An asparagine, placed where a loop entered a helix, lay at the centre of the site and was touched by both chains of an antibody Fv. It belonged to the target, a chorismate mutase domain-containing protein from Paucilactobacillus. All structures and binding outcomes described here were computed predictions, and none was measured.

The target sequence was: MDELRAQINECDDQIMQALDHRFQIVRQVSRYKRDHQMPVRQNKRMEALVARLSQQYGGQNISAEFVEQLYQVIMEHAIDLEEQTIGQED

The starting Fv was: VH: QVQLRESGPGLVKPSQTLSLTCTVSGDSIIKELQSWNWIRQRPGRGLEWIGYILYNGYAFYNPSLRSRIAISLETAKNQLSLRLSSVSAADTAIYYCARTREIIGRGESAVFIDFWGQGTLVTVSS VL: DIQMTQSPSSLSASVGDRVTITCRASHNILSYLNWYQQKPGKAPKLLIYAASRLQSGVPSRFSGSGSRTDFTLTISSLQPEDFAAYYCQQNPFLQVTFGQGTRLEIK

The predicted pose of the binder on its target:
Amino acid sequence: MDELRAQINECDDQIMQALDHRFQIVRQVSRYKRDHQMPVRQNKRMEALVARLSQQYGGQNISAEFVEQLYQVIMEHAIDLEEQTIGQED
Amino acid sequence: QVQLRESGPGLVKPSQTLSLTCTVSGDSIIKELQSWNWIRQRPGRGLEWIGYILYNGYAFYNPSLRSRIAISLETAKNQLSLRLSSVSAADTAIYYCARTREIIGRGESAVFIDFWGQGTLVTVSS
Amino acid sequence: DIQMTQSPSSLSASVGDRVTITCRASHNILSYLNWYQQKPGKAPKLLIYAASRLQSGVPSRFSGSGSRTDFTLTISSLQPEDFAAYYCQQNPFLQVTFGQGTRLEIK
């Protein structure tokens, strides 16, 4: 039991570290796009990402619905970070 | 010059599966930066999105209908289809197919529906 | 899920009036909001995309504004042919949501 709980804790740490790193990259990309007047979002590219991840990781432990819901939350947070970056310029 | 035309039975009995086809002419359904929707409008009600399908065949569905919907492509015929299972009177509606485009411009992109079919009425009745 | 609240649900106005219809999103959708017009017995037609961009062929009396969660469609001088239902629609990604619609009647 304790070994399984320790393994879950390690997975949780890895998840949070990957998310934090992803959002650091989102901030850098947002600054670059602002500085070069590039579009912040490309919806069809993001839809293709979710489709690929659902196909690649979908199975017994992860449903397509789960991937879609997870990335909805991730992208909502990314939008908030992008707004903060653009708002700071003003 | 893109045209969309919905077709299928106008009457479906309760508990059966509603099946519709959308035929697209004047453009290909397998292009990037676009997706293909099913949208319906129940009598006296507003527009309700059912789902959309990407050119690679992956579909996104309205969560409230997800368990009953299947959208698919038939690329050889330049068509998309809708299947809605276990229908009831609440599924009586005009059904539209529609194209969404993404335009990527300087500083911002845009995503919108630019072409709609004429719609087809499906009545669910005993 | 993203909810779209559109108001008013119905509106009566005279030719020449300025008409304003609002749409509120439950989440930040940036400027990914579109406006559609639907005349009786017809399919919807795109008016405004990206919150404020006018579709080709749409009269200049139509305009859109707003960002994030609060959006407005304005008709600056109402014409008889503007009798229709109007819908806002968001499409940030993965989902499409329409507002409940506004029925505009011309006196």

Numbering ran sequentially along each chain, with antibody residues marked VH or VL and target residues left unmarked. Initially, VH CDR-H3 lay along the loop leading to that asparagine, Asn43, while CDR-H1 met Lys44 and CDR-H2 surrounded Glu47. VL CDR-L3 faced the helical surface around Met46 and Met75.

Round 1 combined VH Arg106Ser and VH Glu108Asp, and the modelled interaction got stronger. VH Ser106 still touched Gln37, without the arginine's hydrogen bond. Whereas the glutamate had only grazed Pro39, VH Asp108 lay against Arg41, and its neighbours formed backbone hydrogen bonds with Val40 and Arg41. The shorter side chains may have let the loops pair more closely. This variant became the current lead.

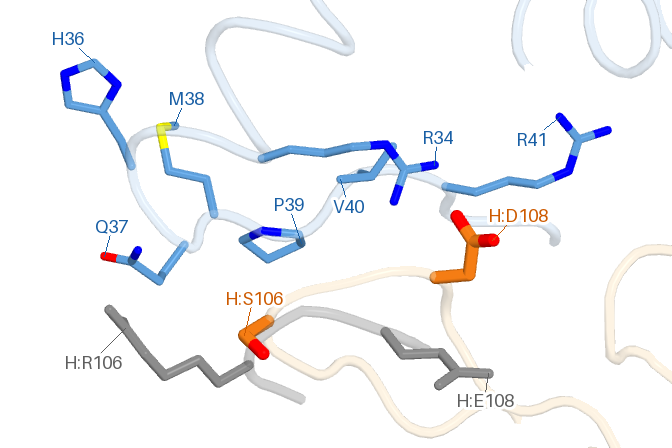
VH Arg106Ser and VH Glu108Asp near Gln37, Pro39 and Arg41, with old side chains in gray, new ones in orange and target residues in blue. Each close-up shows one of several predicted models, with close polar atoms joined by dashes; some don't hold up in repeat predictions, and the text doesn't count them.

In round 2, a variant carrying VH Gln34Glu, VL Tyr32Lys and VL Leu94Val was predicted to bind more tightly. VH Glu34 made no lasting target contact, but nearby VH Glu32 gained a salt bridge to Lys44. VL Lys32 preserved a hydrogen bond to Asn43, and the smaller VL Val94 kept Glu47 while releasing Val50 and Glu68. All three mutations were carried forward, their separate contributions unresolved.

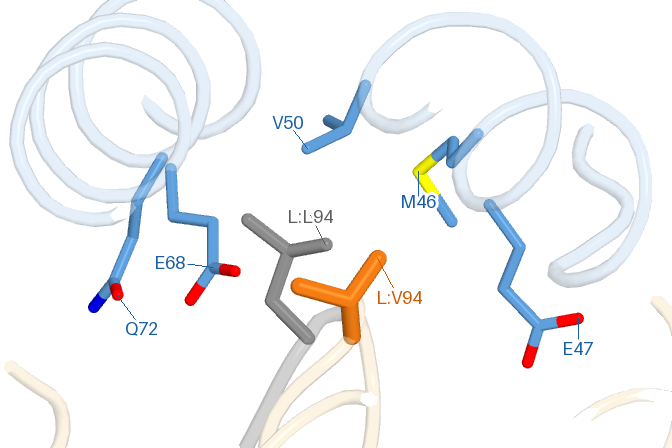
VL Leu94Val beside Glu47, Val50 and Glu68.

VL Phe93Leu, in round 3, was predicted to be deleterious. The phenylalanine had nestled among Met46, Tyr71, Gln72 and Met75, its backbone hydrogen-bonded to Asn43. Leucine retained only Gln72 and Met75, suggesting that a smaller nonpolar group could not fill the space taken by the ring.

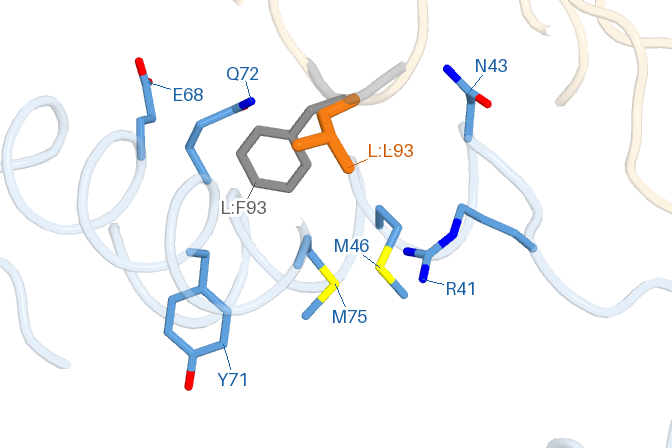
VL Phe93Leu among Met46, Tyr71, Gln72 and Met75.

With VH Asp108Trp in round 4, the modelled interaction weakened. Aspartate had engaged Arg41 through both a salt bridge and a hydrogen bond to its backbone, whereas tryptophan merely brushed Pro39. A bulky neutral ring was apparently a poor substitute for a compact negative charge.

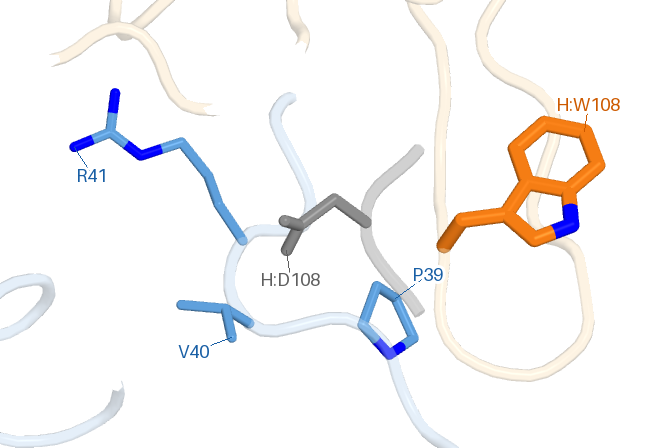
VH Asp108Trp beside Pro39, Val40 and Arg41.

Round 5 paired VH Tyr52Phe with VL Phe93Ser and was inferior by the score. Removing the tyrosine hydroxyl cost a hydrogen bond to Glu47, although the ring stayed in contact. VL Ser93 scarcely reached Met46, Gln72 or Met75. Either loss could have accounted for the result.

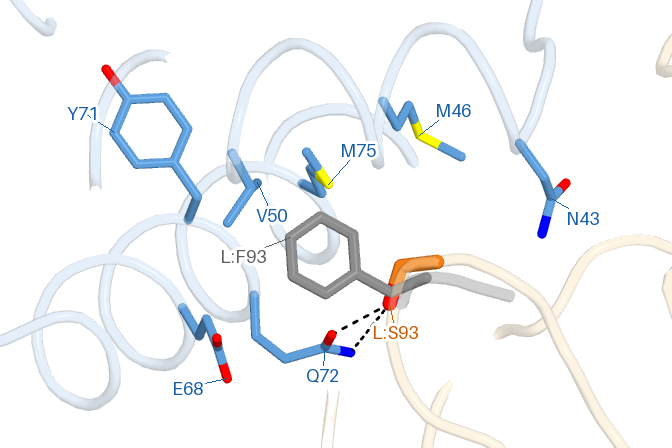
VL Phe93Ser facing Met46, Tyr71, Gln72 and Met75.

Together, VH Ile104Ser and VL Phe93Ile were predicted to be harmful in round 6. VH Ile104 had rested on Pro39, Gln42 and Lys44, but serine only skimmed Pro39. VL Ile93 kept Met46, Gln72 and Met75, lost Tyr71, and moved its backbone hydrogen bond from Asn43 to Gln72. Reduced packing was a plausible cause at either position.

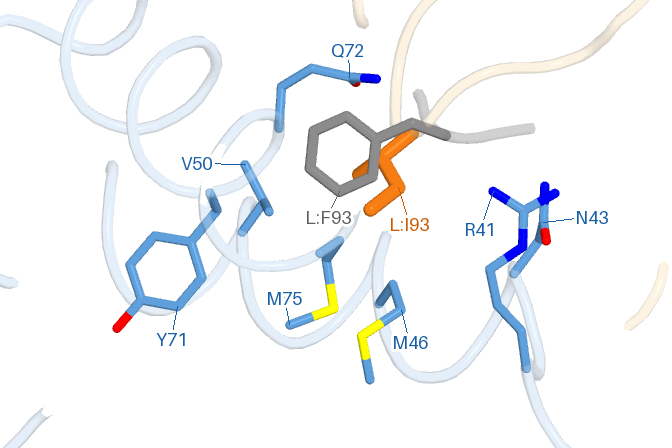
VL Phe93Ile near Asn43, Met46, Tyr71 and Gln72.

Round 7 introduced VL Pro92Phe, which was predicted to be beneficial. Proline had made only glancing contact with Asn43 and Met46, while the new ring lay across Met75, Glu76 and Ile79. It probably extended the hydrophobic contact along the helix already engaged by VL Phe93. The mutation was retained in the current lead.

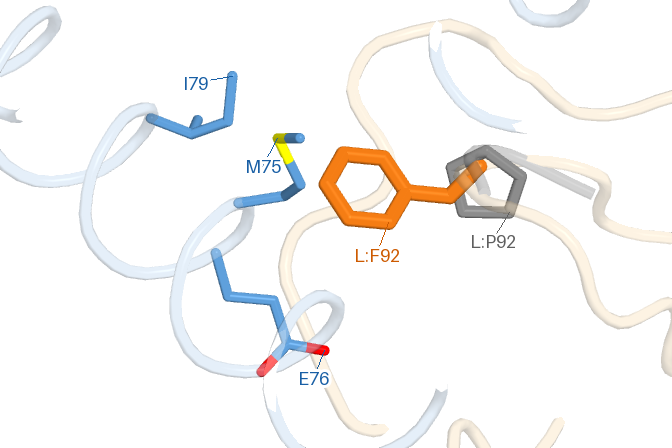
VL Pro92Phe beside Met75, Glu76 and Ile79.

The round 8 variant, VH Phe60Ile with VH Gly105Ala, was predicted to bind far more weakly. VH Ile60 kept Val50 and Glu68 but exchanged Glu47 for Ala51, and VH Ala105 lost the glycine's faint contact with Met38 and Pro39. These modest shifts did not explain so large a decline; the missing ring or a less flexible CDR-H3 may have been responsible.

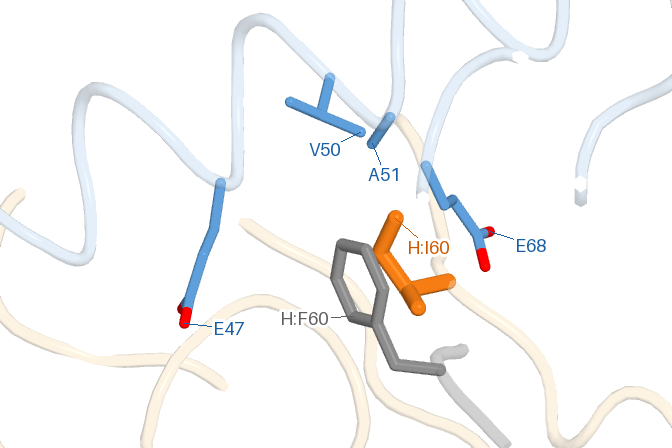
VH Phe60Ile among Glu47, Val50, Ala51 and Glu68.

In round 9, VH Glu32Asp was predicted to be neutral. The shorter acid gave up packing against Lys44 yet preserved the salt bridge, suggesting that the extra length contributed little. The current lead kept its glutamate.

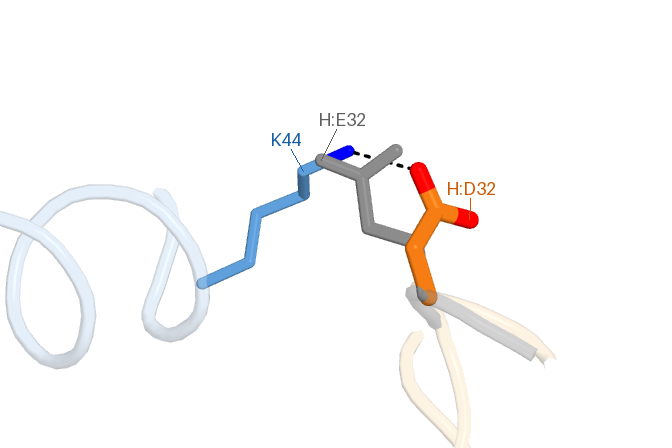
VH Glu32Asp opposite Lys44.

Round 10 restored the starting VL through Lys32Tyr, Phe92Pro and Val94Leu, and the modelled interaction grew weaker. VL Tyr32 again lay against Arg41, and VL Leu94 recovered Val50. VL Pro92 made backbone hydrogen bonds to Arg41 and Asn43 but left Met75, Glu76 and Ile79. Given round 7, losing that packing probably contributed, although the reversions were not separated.

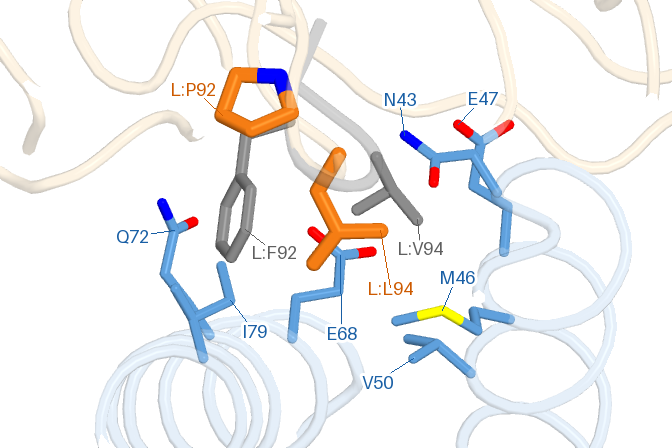
VL Val94Leu and VL Phe92Pro near Asn43, Glu47, Val50 and Ile79.

VH Ile104Thr and VL Leu30Thr followed in round 11 and were predicted to be harmless. VH Thr104 held Gln42 while losing Pro39 and Lys44, and VL Thr30 held Ile79 while losing Arg41. Those contacts seemed dispensable in this combination, but neither mutation was adopted.

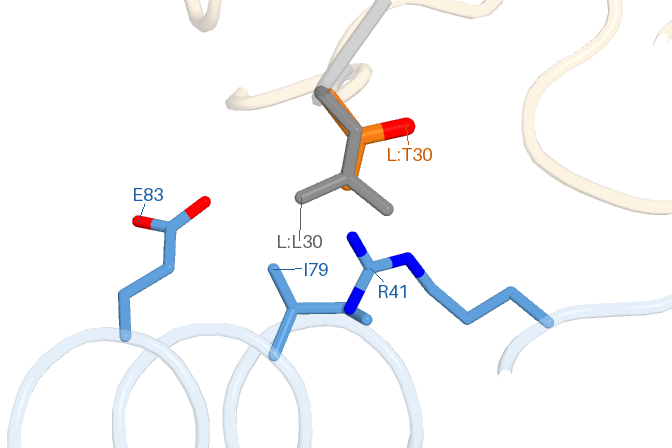
VL Leu30Thr near Arg41, Ile79 and Glu83.

For round 12, VH Leu54Tyr and VH Gly107Leu gave a design that was inferior by the score. The tyrosine added a hydrogen bond to the existing contact with Glu47. VH Leu107 kept the backbone pairing with Val40 but lost that with Met38, perhaps because the loop's shape depended on glycine's flexibility. A cost from the larger tyrosine could not be excluded.

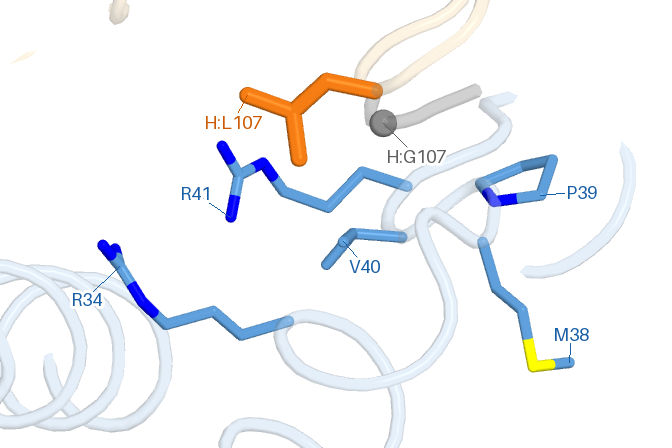
VH Gly107Leu beside Met38, Pro39 and Val40.

Round 13 tested VL Phe93Ile alone, and weaker binding was predicted. Isoleucine maintained the backbone hydrogen bond to Asn43 and the packing with Met46 and Met75, but no longer reached Val50, Glu68, Tyr71 or Gln72. Like leucine, it seemed unable to match the span of a flat aromatic ring.

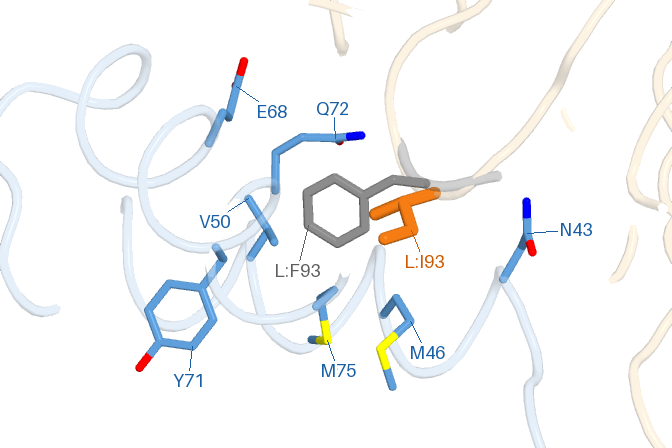
VL Phe93Ile among Met46, Val50, Glu68, Tyr71 and Met75.

VL Phe93Asp, the mutation of round 14, was predicted to be severely deleterious. The Fv could no longer be placed reliably on the target, so its new contacts were unknown. A short, charged side chain would presumably be costly to bury among Met46, Val50, Tyr71 and Met75, where the ring had sat.

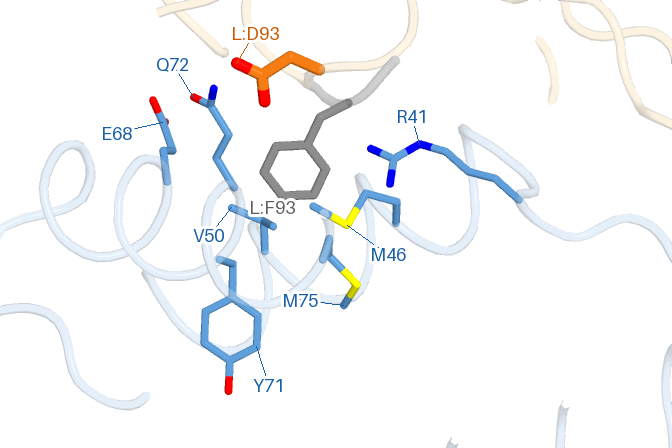
VL Phe93Asp shown with Met46, Val50, Tyr71 and Met75.

The modelled interaction was essentially unchanged by VL Asn28Gln in round 15. Both amides donated a hydrogen bond to Glu83, so this edge of the site appeared to accept either length. The current lead retained asparagine.

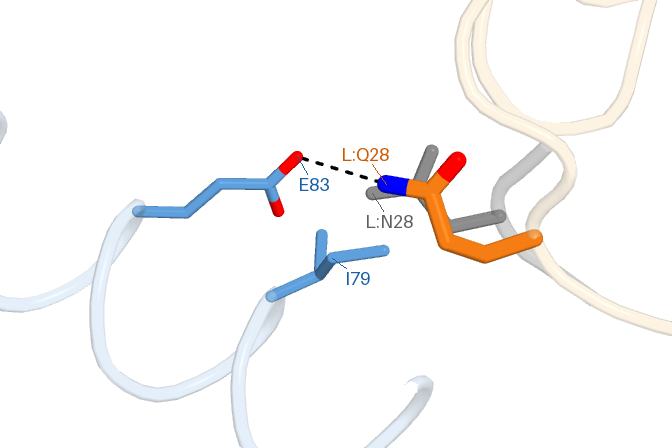
VL Asn28Gln beside Ile79 and Glu83.

Round 16 brought together VH Leu54Tyr, VH Phe60Leu and VL Asn28Ile, and the modelled interaction became much weaker. No dependable bound arrangement emerged. Previously both VH residues had touched Glu47, VH Phe60 had also covered Val50 and Glu68, and VL Asn28 had hydrogen-bonded to Glu83. The large decline in round 8 had also involved VH Phe60, which cast suspicion on the loss of its ring without establishing the cause.

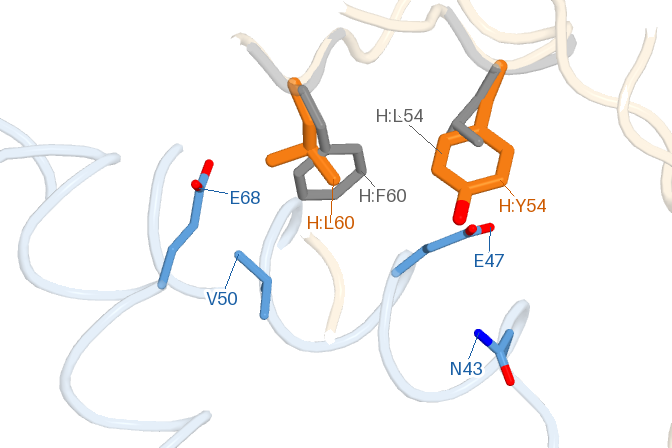
VH Phe60Leu and VH Leu54Tyr, laid onto the earlier design's pose, near Glu47, Val50 and Glu68.

The best design overall was that of round 7, which carried VH Gln34Glu, VH Arg106Ser, VH Glu108Asp, VL Tyr32Lys, VL Pro92Phe and VL Leu94Val. It was predicted to bind far more tightly than the starting Fv, with moderate confidence in the modelled interface.

Its sequence was: VH: QVQLRESGPGLVKPSQTLSLTCTVSGDSIIKELESWNWIRQRPGRGLEWIGYILYNGYAFYNPSLRSRIAISLETAKNQLSLRLSSVSAADTAIYYCARTREIIGSGDSAVFIDFWGQGTLVTVSS VL: DIQMTQSPSSLSASVGDRVTITCRASHNILSKLNWYQQKPGKAPKLLIYAASRLQSGVPSRFSGSGSRTDFTLTISSLQPEDFAAYYCQQNFFVQVTFGQGTRLEIK

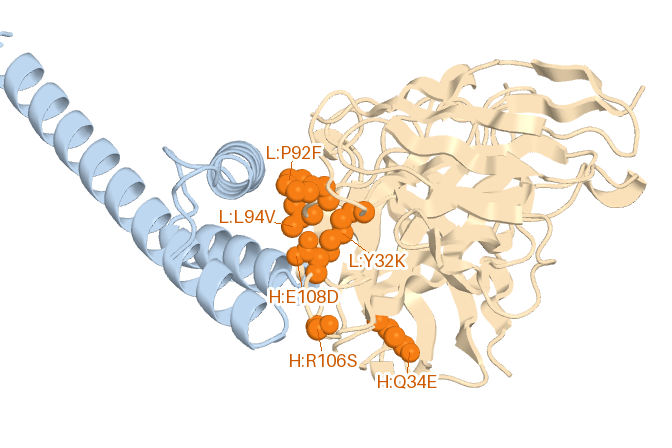
The whole final complex, with the target in pale blue, the Fv in pale orange and side chains differing from the start as orange spheres.

The predictions favoured aromatic coverage of the target's helices. The firmest evidence concerned VL Phe93, beside Met46, Tyr71 and Met75, where leucine, isoleucine and especially aspartate each fared worse, and VL Phe92, which extended the coverage to Ile79. VH Phe60 over Val50 probably played a similar part, although it was never mutated alone. At the polar regions, the favoured design set a small acid at VH position 108 against Arg41, paired the neighbouring backbone with the target loop, and met Lys44 with an acid at VH position 32, where either length served. The changes to avoid were shrinking or charging VL Phe93 and placing a bulky neutral ring at VH position 108, and, less certainly, replacing VH Phe60 or the glycines of CDR-H3.